# Side-chain swaps in an antibody against a DUF1902 protein

The target is a bacterial DUF1902 domain-containing protein: MRQVTVSAFWDDEANVWVAESDDVPGLVTEAESIEKLTQKLQVLIPELIGLAGGRHELADVHLRIERHLELAV

The starting antibody Fv, numbered sequentially along each chain: VH: EVQLQQSGPELVKPGASVKISCKASGYTLTSKRTNWVKQSHGKSLEWIGDIDRLYGETSYNQKFKARATLTVDKSSSTAYMELRSLTSEDSAVYYCVKKIPDPETGLEPIVWGTGTTVTVSS VL: DIVMTQSPASLAVSLGQRATISCRASKSVAINGINVLHWYQQKPGQPPKLLIYLATRLASGVPVRFSGSGSGTDFTLNIHPVEEEDVATYYCQHAVKPPQTFGSGTKLEIK

Modelled complex:
């Protein structure tokens, strides 16, 4: 099983999650929610790695998520 | 259109330091890493290093590691490169480079900054 | 470090003809089947401009007369037909792992 790590971070100016990966060079995509981001990754990762066209190799995708919050305490 | 705006040209003496800024405009969305590249006299291109804007983590080309410092200011979304102990061999154009998400494809083009000319003269 | 060997150093081509520029890496520049190899065009006094990314993908706004091919270690940039505005220096670059490195450039001229 191929191992892929994707890092997602929140962009405060654009109000979206941004995803990129050292294991999938060229992947930089965004979405307003983690759910939508995951849907994009399911399409983009196979397209970039070349899993399209009837191949059925599985990839284990680890999605690391980080967001900074400023809270009044 | 995303543009990476860099600070203006620098004329400095040997032994001095220079600090160059890079800020994205147009789109607010950029990748987390800013890369820095030196171009000597309109020819060879050399990667200096990169820095991520989330953690401030850096990676340096060993050639520059002793004299270069990469930083970011999260509040202004500005990346900086400082180069110390300048010599005439540091006279070059310096670029910041980022990957910019393409909203239609989810793939990013690579965008280069406007460039900062550094001239080191005795 | 991965060494990028670019050839030729200069190339003179008649308008309307084909220009072919070669870039060879000392080690594979592929990760998970993705060739992390980019082509740039640079005109005097300007920053480099992305033409082709990931070996074969045409950057937005770049004419289809530019094309990239190759995989692993051997890559080619083709320009056909060559036009007057293509007078520039062309660079290949890998970004598969630090340090990223560049070819030495190919200066294209119209003869």
């Amino acid at each position: 099983m191929r191992q892929v790590t994707v890092s997602a971070f929140w962009d405060d100016e654009a109000n979206v999650w941004v995803a990129e990966s050292d294991d999938v060079p060229g992947l930089v995509t965004e979405a307003e929610s983690i759910e939508k981001l995951t849907q994009k990754l399911q399409v983009l990762i196979p397209e970039l790695i070349g899993l399209a066209g009837g191949r059925h190799e599985l990839a284990d995708v680890h999605l690391r998520i980080e967001r900074h919050l400023e809270l009044a305490v | 259109e995303v543009q990476l705006q860099q600070s203006g040209p620098e004329l400095v003496k040997p032994g001095a330091s220079v600090k160059i800024s890079c800020k994205a405009s147009g789109y607010t969305l950029t990748s987390k890493r800013t890369n820095w590249v030196k171009q000597s006299h309109g020819k060879s291109l050399e990667w200096i290093g990169d820095i991520d804007r989330l953690y401030g983590e850096t990676s340096y080309n060993q050639k520059f590691k002793a004299r270069a410092t990469l930083t970011v200011d999260k509040s202004s979304s500005t990346a900086y490169m400082e180069l110390r102990s300048l010599t005439s061999e540091d006279s070059a154009v310096y670029y910041c480079v980022k990957k910019i998400p393409d909203p239609e494809t989810g793939l990013e083009p690579i965008v280069w900054g406007t460039g900062t000319t550094v001239t080191v003269s005795s | 470090d991965i060494v990028m060997t670019q050839s030729p150093a200069s190339l003179a081509v008649s308008l309307g003809q084909r220009a072919t520029i070669s870039c060879r890496a000392s080690k594979s520049v592929a990760i998970n089947g993705i060739n992390v190899l980019h082509w740039y065009q640079q005109k005097p006094g300007q920053p480099p401009k992305l033409l082709i990314y990931l070996a074969t993908r045409l950057a937005s706004g770049v004419p289809v007369r530019f094309s990239g091919s190759g995989s692993g270690t051997d890559f080619t940039l083709n320009i056909h037909p060559v036009e007057e505005e293509d007078v520039a220096t062309y660079y290949c670059q890998h970004a598969v792992k630090p340090p990223q490195t560049f070819g030495s450039g190919t200066k294209l001229e119209i003869k």

Every structure and binding change here was predicted by computer, not measured.

## Candidate 1: VH L29→K

VH L29, in CDR-H1, packed against target D11, A14, V16, V18 and E30. The sequence containing L29→K was predicted to bind about as tightly as the starting design, which remained the incumbent. Lysine found no steady partner, suggesting that leucine's extensive packing brought little net benefit.

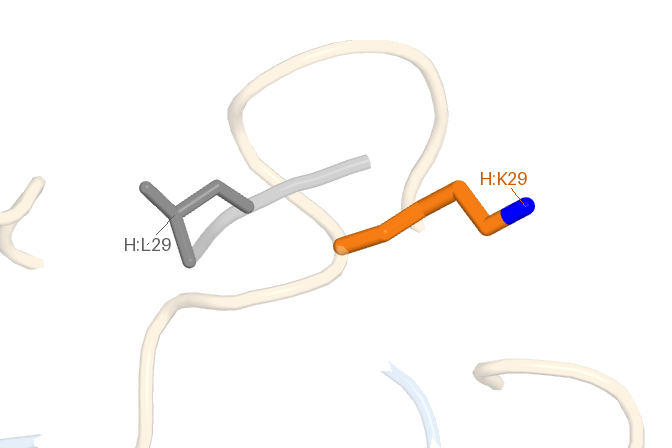
VH L29→K with no target residue close enough to draw; close-ups show old side chains in gray, new ones in orange and target residues in blue. Each close-up shows one of several predicted models, with close polar atoms joined by dashes; the text counts only contacts that most of the models share.

## Candidate 2: VH K99→I

VH K99, in CDR-H3, rested against target V28. Predicted binding strength for K99→I was level with the incumbent, and the swap was dropped. Isoleucine also packed on V28, so this contact probably needed only a stretch of hydrocarbon, which either residue supplies.

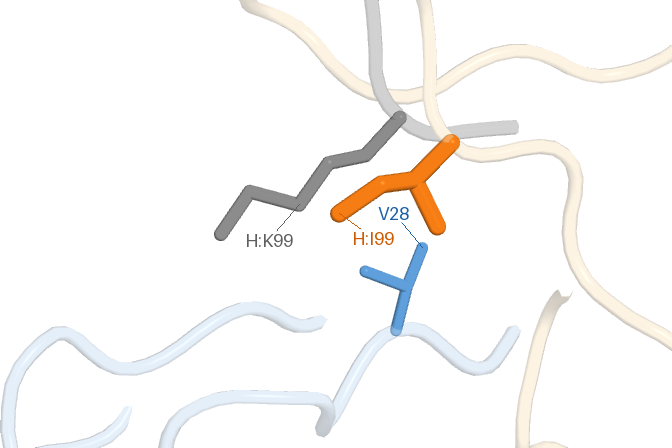
VH K99→I beside target V28.

## Candidate 3: VH Y55→L

VH Y55, in CDR-H2, packed against target E66 and hydrogen-bonded to it. The model put Y55→L on a par with the incumbent, which stayed. Leucine cannot make that bond and only grazed E66, so the tyrosine contact appeared dispensable.

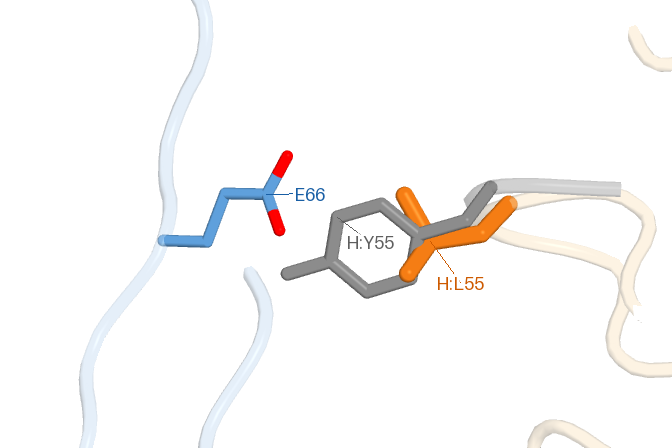
VH Y55→L beside target E66.

## Candidate 4: VH I100→V, VL I31→L and VL P98→N

VL I31, in CDR-L1, packed on target D23 and P25, while VH I100 (CDR-H3) and VL P98 (CDR-L3) had no steady target contacts. The sequence containing all three swaps was predicted to bind more tightly and became the incumbent.

VL L31 packed only on P25, and the other new residues still lacked steady partners. Elsewhere, VH R33 gained a salt bridge to target D22. The loops may have settled differently, but no single swap can take the credit.

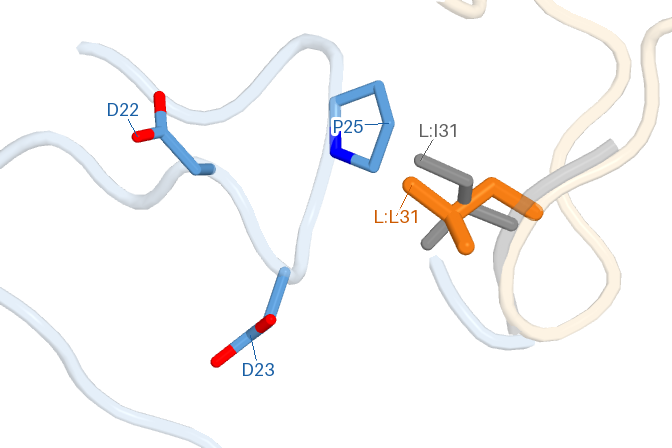
VL I31→L with target D22, D23 and P25.

## Candidate 5: VH T28→N

VH T28, in CDR-H1, just brushed target E13. Computed binding strength for T28→N matched the incumbent's, so threonine stayed. Asparagine's amide did hydrogen-bond to E13, but such a bond may merely replace one to water.

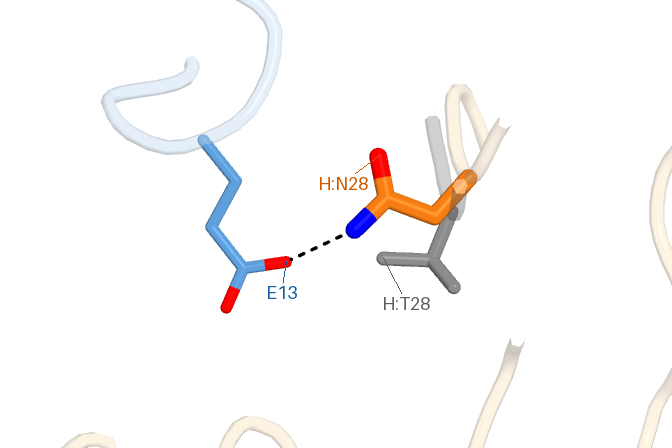
VH T28→N beside target E13.

## Candidate 6: VH Y27→F

VH Y27, also in CDR-H1, had no steady contact with the target. Y27→F brought no predicted change from the incumbent and was set aside. Phenylalanine made no lasting contact either, and the missing hydroxyl apparently mattered little in this pose.

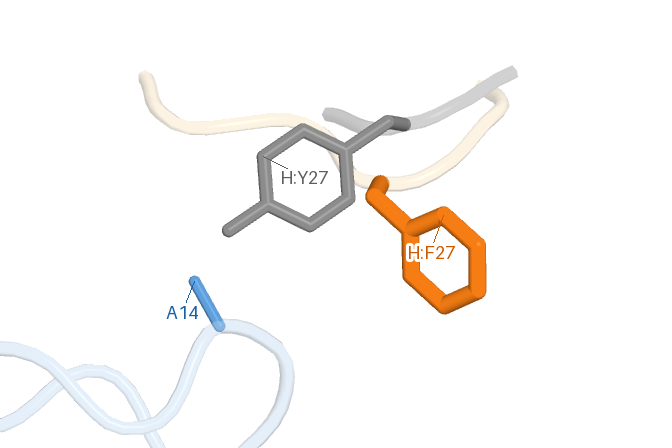
VH Y27→F near target A14.

## Candidate 7: VH L29→A

VH L29 still lay across target D11, A14, V16, V18 and E30. The sequence containing L29→A was predicted to bind far more tightly and took over as the incumbent.

Alanine touched that patch only lightly, but contacts appeared around it. Framework residue VH K23 formed a salt bridge with target E13, VH Y27 packed on E13, and VH P101 packed on target T29. Leucine had probably propped the loop away from the surface. Lysine, also long, would have offered no such relief.

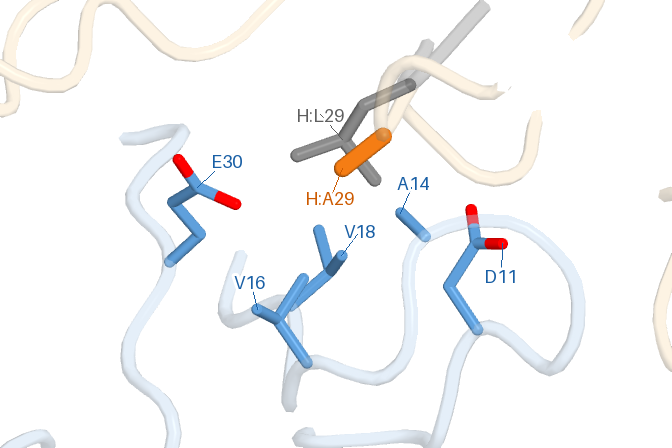
VH L29→A with target D11, A14, V16, V18 and E30.

## Candidate 8: VH A29→F

VH A29 made only glancing contact with that same target patch. Predicted binding strength for A29→F was far lower than for the incumbent, so alanine stayed.

The ring packed on target V18, T29 and E30, but the contacts that VH K23, Y27 and P101 had just gained all vanished. This supports the idea that bulk here costs more in surrounding fit than it earns directly.

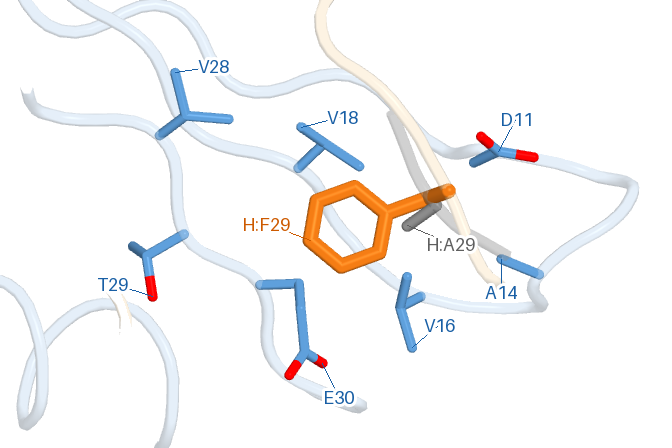
VH A29→F with target D11, A14, V16, V18, V28, T29 and E30.

## Candidate 9: VH P109→A

VH P109, in CDR-H3, had no steady target partner. In the model, P109→A improved on the incumbent and replaced it.

Alanine had no partner either. However, VH T30 gained a backbone hydrogen bond to target D11, and VL L54 shifted from target G26 to P25. Proline restricts the backbone, so removing it may have let CDR-H3, and with it the whole Fv, sit more comfortably.

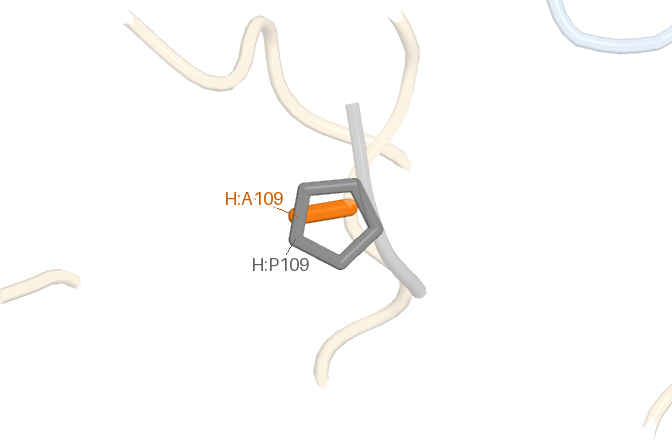
VH P109→A, with no target residue close enough to draw.

## Candidate 10: VH S31→D

VH S31, in CDR-H1, lightly touched target F9, E20 and V28. The sequence containing S31→D was predicted to bind far more loosely and was discarded. Aspartate skimmed F9 and E20, and the salt bridge from VH K23 to target E13 broke. A carboxylate beside the acidic E20 could be repelled, although its extra size might also matter.

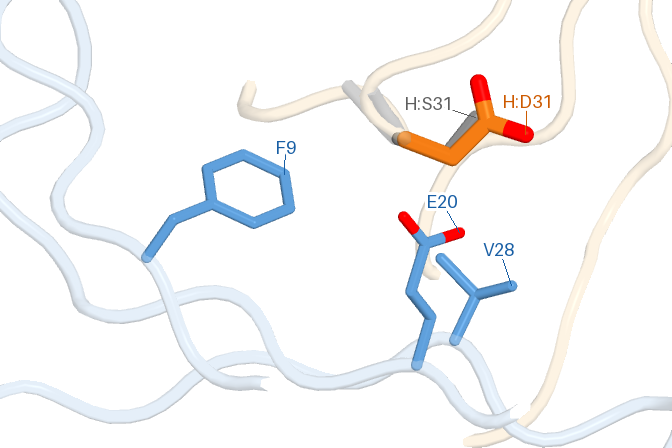
VH S31→D with target F9, E20 and V28.

## Candidate 11: VH S31→R

The same serine, bordering target F9, E20 and V28, next became arginine. Modelled binding strength for S31→R was far below the incumbent's, and serine was retained.

Arginine only grazed E20. The salt bridges from VH K23 to target E13 and from VH R53 to target D11 disappeared, as did VH K99's packing on V28. Since both charges fared badly, crowding or the cost of burying a charge is a likelier explanation than repulsion alone.

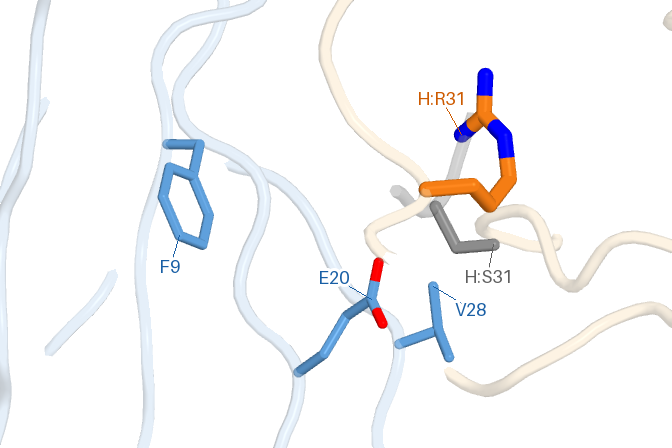
VH S31→R with target F9, E20 and V28.

## Candidate 12: VH V100→P, VH G106→E and VL L31→N

In CDR-H3, VH V100 brushed target V28 and VH G106 made a backbone hydrogen bond to T29, while VL L31 packed on P25. Together, the swaps were a large predicted step back, and the incumbent stood.

Those contacts all survived. VH E106 even added a salt bridge to target K40, and VL N31 a hydrogen bond to the backbone of D22. But VH K23 and Y27 lost target E13, and VH T30 lost D11. The new polar contacts apparently could not offset that disruption, whichever swap caused it.

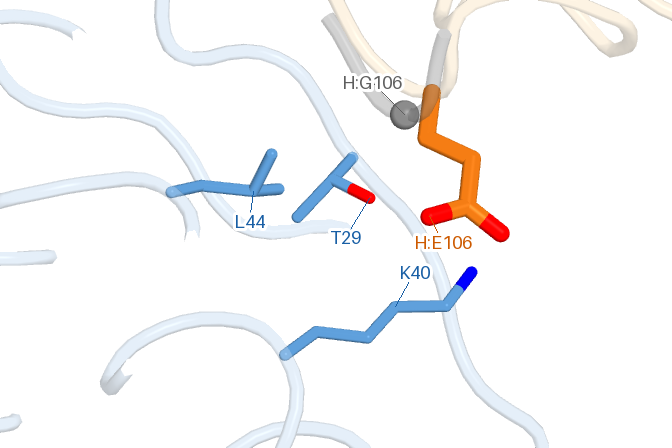
VH G106→E with target T29, K40 and L44.

## Candidate 13: VH S31→M, VH E108→M and VL R57→G

VH S31 bordered target F9, E20 and V28. VH E108, in CDR-H3, packed on G26 and V28 and shared a backbone hydrogen bond with G26. VL R57, in CDR-L2, held E47 by a salt bridge and a bond to its backbone. The sequence containing these swaps was predicted to bind more loosely and was not kept.

VH M31 packed on target E30, VH M108 kept only the G26 packing, and VL G57 lost E47. VL Y53, L54 and T56 picked up target L51, while VH K23, Y27 and T30 lost their holds on E13 and D11. This looks like an unfavorable shift of pose, with no swap singled out.

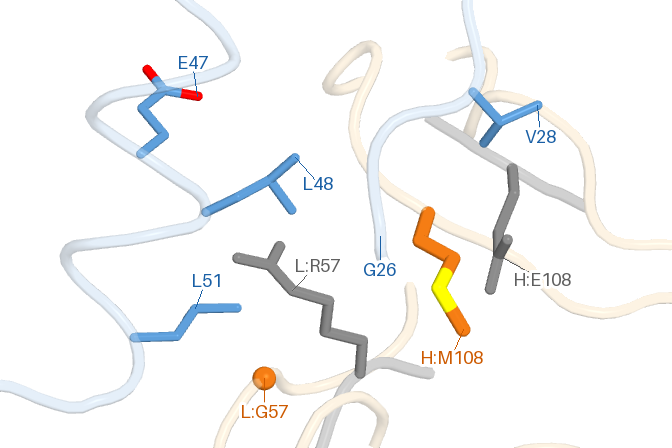
VH E108→M and VL R57→G with target G26, V28, E47, L48 and L51.

## Candidate 14: VH Y27→E, VH V100→I and VL L54→E

VH Y27 now packed on target E13, VH V100 grazed V28, and VL L54, in CDR-L2, packed on P25. Predicted binding strength for this variant fell far below the incumbent's, so none of the swaps advanced.

VH I100 still grazed V28, VH E27 barely reached E13 and A14, and VL E54 traded its packing for a hydrogen bond to the backbone of G26. Replacing packing residues with negative charges plausibly suited this acidic target poorly, though neither glutamate was tested alone.

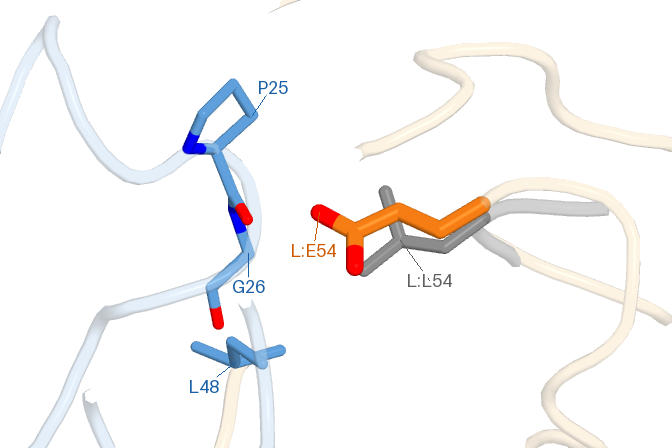
VL L54→E with target P25, G26 and L48.

## Candidate 15: VH R53→T, VH T105→A and VH G106→I

VH R53, in CDR-H2, formed a salt bridge with target D11. VH T105 brushed L44, and VH G106 bonded through its backbone to T29. The combination was a large computed regression, leaving the incumbent in place.

VH T53 and A105 had no steady contacts, and VH I106 packed on target L44 and E47 instead of bonding to T29. Elsewhere, VH T30 lost D11, VH S77 lost E13 and VH L107 lost L44. Removing the salt bridge and crowding the CDR-H3 tip could both have contributed.

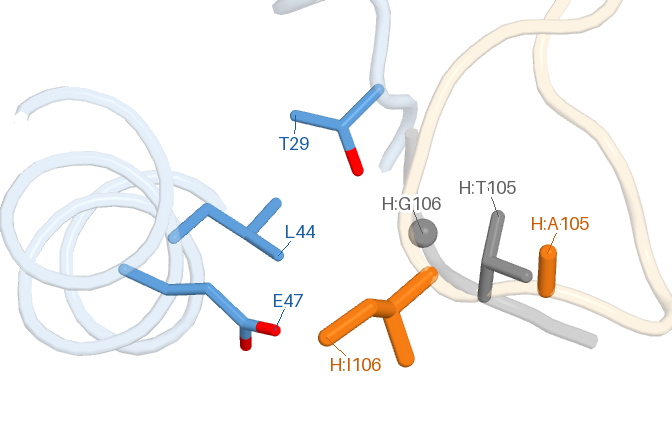
VH G106→I and T105→A with target T29, L44 and E47.

## Candidate 16: VL V36→N

VL V36, in CDR-L1, packed on target P25. The sequence containing V36→N was predicted to bind with unchanged tightness, so valine stayed. Asparagine kept that packing, while VL L31 added contact with target D23 and VL L54 with G26. The position seemed to tolerate a polar residue of similar size.

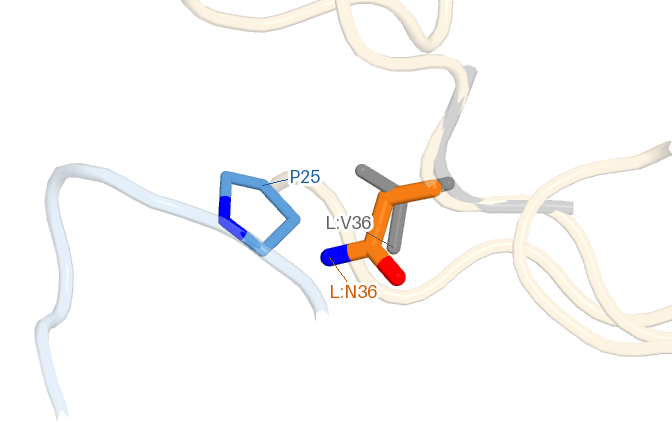
VL V36→N beside target P25.

## Candidate 17: VH T28→W, VH V100→G and VL V36→I

VH T28 lightly touched target D11 and A14, VH V100 brushed V28, and VL V36 lay against P25. Expected binding strength for this variant was far lower than for the incumbent, and it was dropped. The model found no reliable binding arrangement, so contacts cannot explain the result. A bulkier CDR-H1 or a floppier CDR-H3 is only a guess.

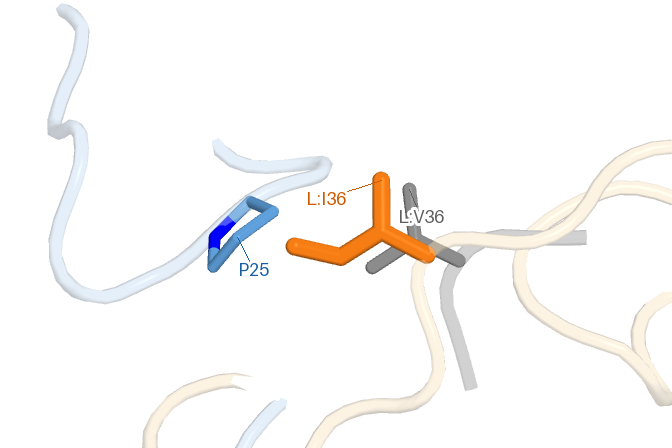
VL V36→I near target P25.

## Candidate 18: VH T28→S, VH S31→G and VH R33→K

These CDR-H1 residues all made light contacts: VH T28 with target D11 and A14, VH S31 with F9, E20 and V28, and VH R33 with D22. The model saw essentially no change from the incumbent, which stayed.

VH S28 and G31 kept most of those touches, while VH K33 had no steady partner. VH K32 lost its packing on target E20, and VL N32 its backbone bond to R2. The tolerance of glycine fits the idea that VH position 31 needs to be small.

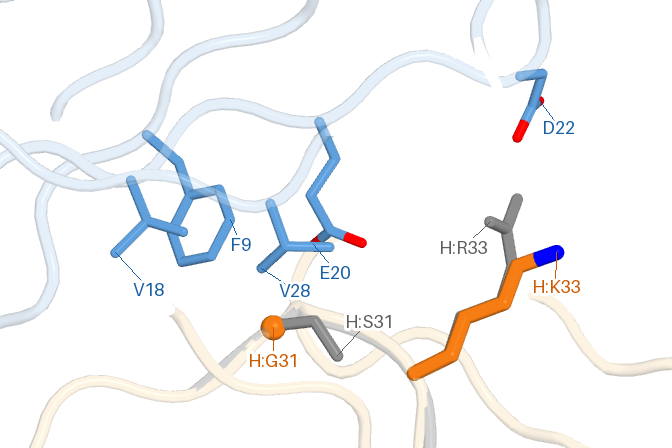
VH S31→G and R33→K with target F9, V18, E20, D22 and V28.

## What this target wants

The best design was candidate 9, predicted to bind far more tightly than the start, with a confidently modelled interface. It carried VH L29→A, I100→V and P109→A, plus VL I31→L and P98→N.

Its sequence: VH: EVQLQQSGPELVKPGASVKISCKASGYTATSKRTNWVKQSHGKSLEWIGDIDRLYGETSYNQKFKARATLTVDKSSSTAYMELRSLTSEDSAVYYCVKKVPDPETGLEAIVWGTGTTVTVSS VL: DIVMTQSPASLAVSLGQRATISCRASKSVALNGINVLHWYQQKPGQPPKLLIYLATRLASGVPVRFSGSGSGTDFTLNIHPVEEEDVATYYCQHAVKNPQTFGSGTKLEIK

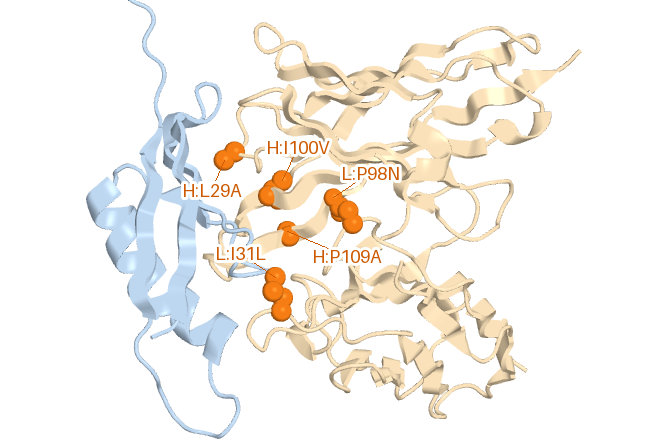
The final complex, with the target in pale blue, the binder in pale orange and changed side chains as orange spheres.

Above all, the predictions favor small side chains where CDR-H1 meets the target's strands: alanine at VH 29 and serine, or perhaps glycine, at VH 31. That seems to let neighboring residues reach the acidic D11 and E13. Basic VH K23 and R53 supply salt bridges there, VH T30 and S77 hydrogen bonds, and VH Y27 aromatic packing. Nearby, VH K32 and L54 cover target F9.

In CDR-H3, the predictions favor alanine over proline at VH 109. The best model also has backbone bonds from VH G106 and E108 to target T29 and G26, with VH K99 and P101 against V28. Hydrophobic side chains cover the target's P25 loop and helix, with VL L31, I34, V36 and L54 on P25, VL I34 on L48 and I49, and VH L107 on L44 and L48. VL R57 pairs with target E47. These roles rest mostly on modelled contacts, and VH 55, VH 99 and VL 36 each tolerated a substitute.

The predictions argue against bulk at VH 29 and charged residues at VH 31. Less certainly, since the swaps came in groups, they disfavor glutamate at VH 27 or VL 54, larger residues at VH 106, and losing either VH R53 or VL R57. New contacts did not compensate when the hold on target D11 and E13 slipped.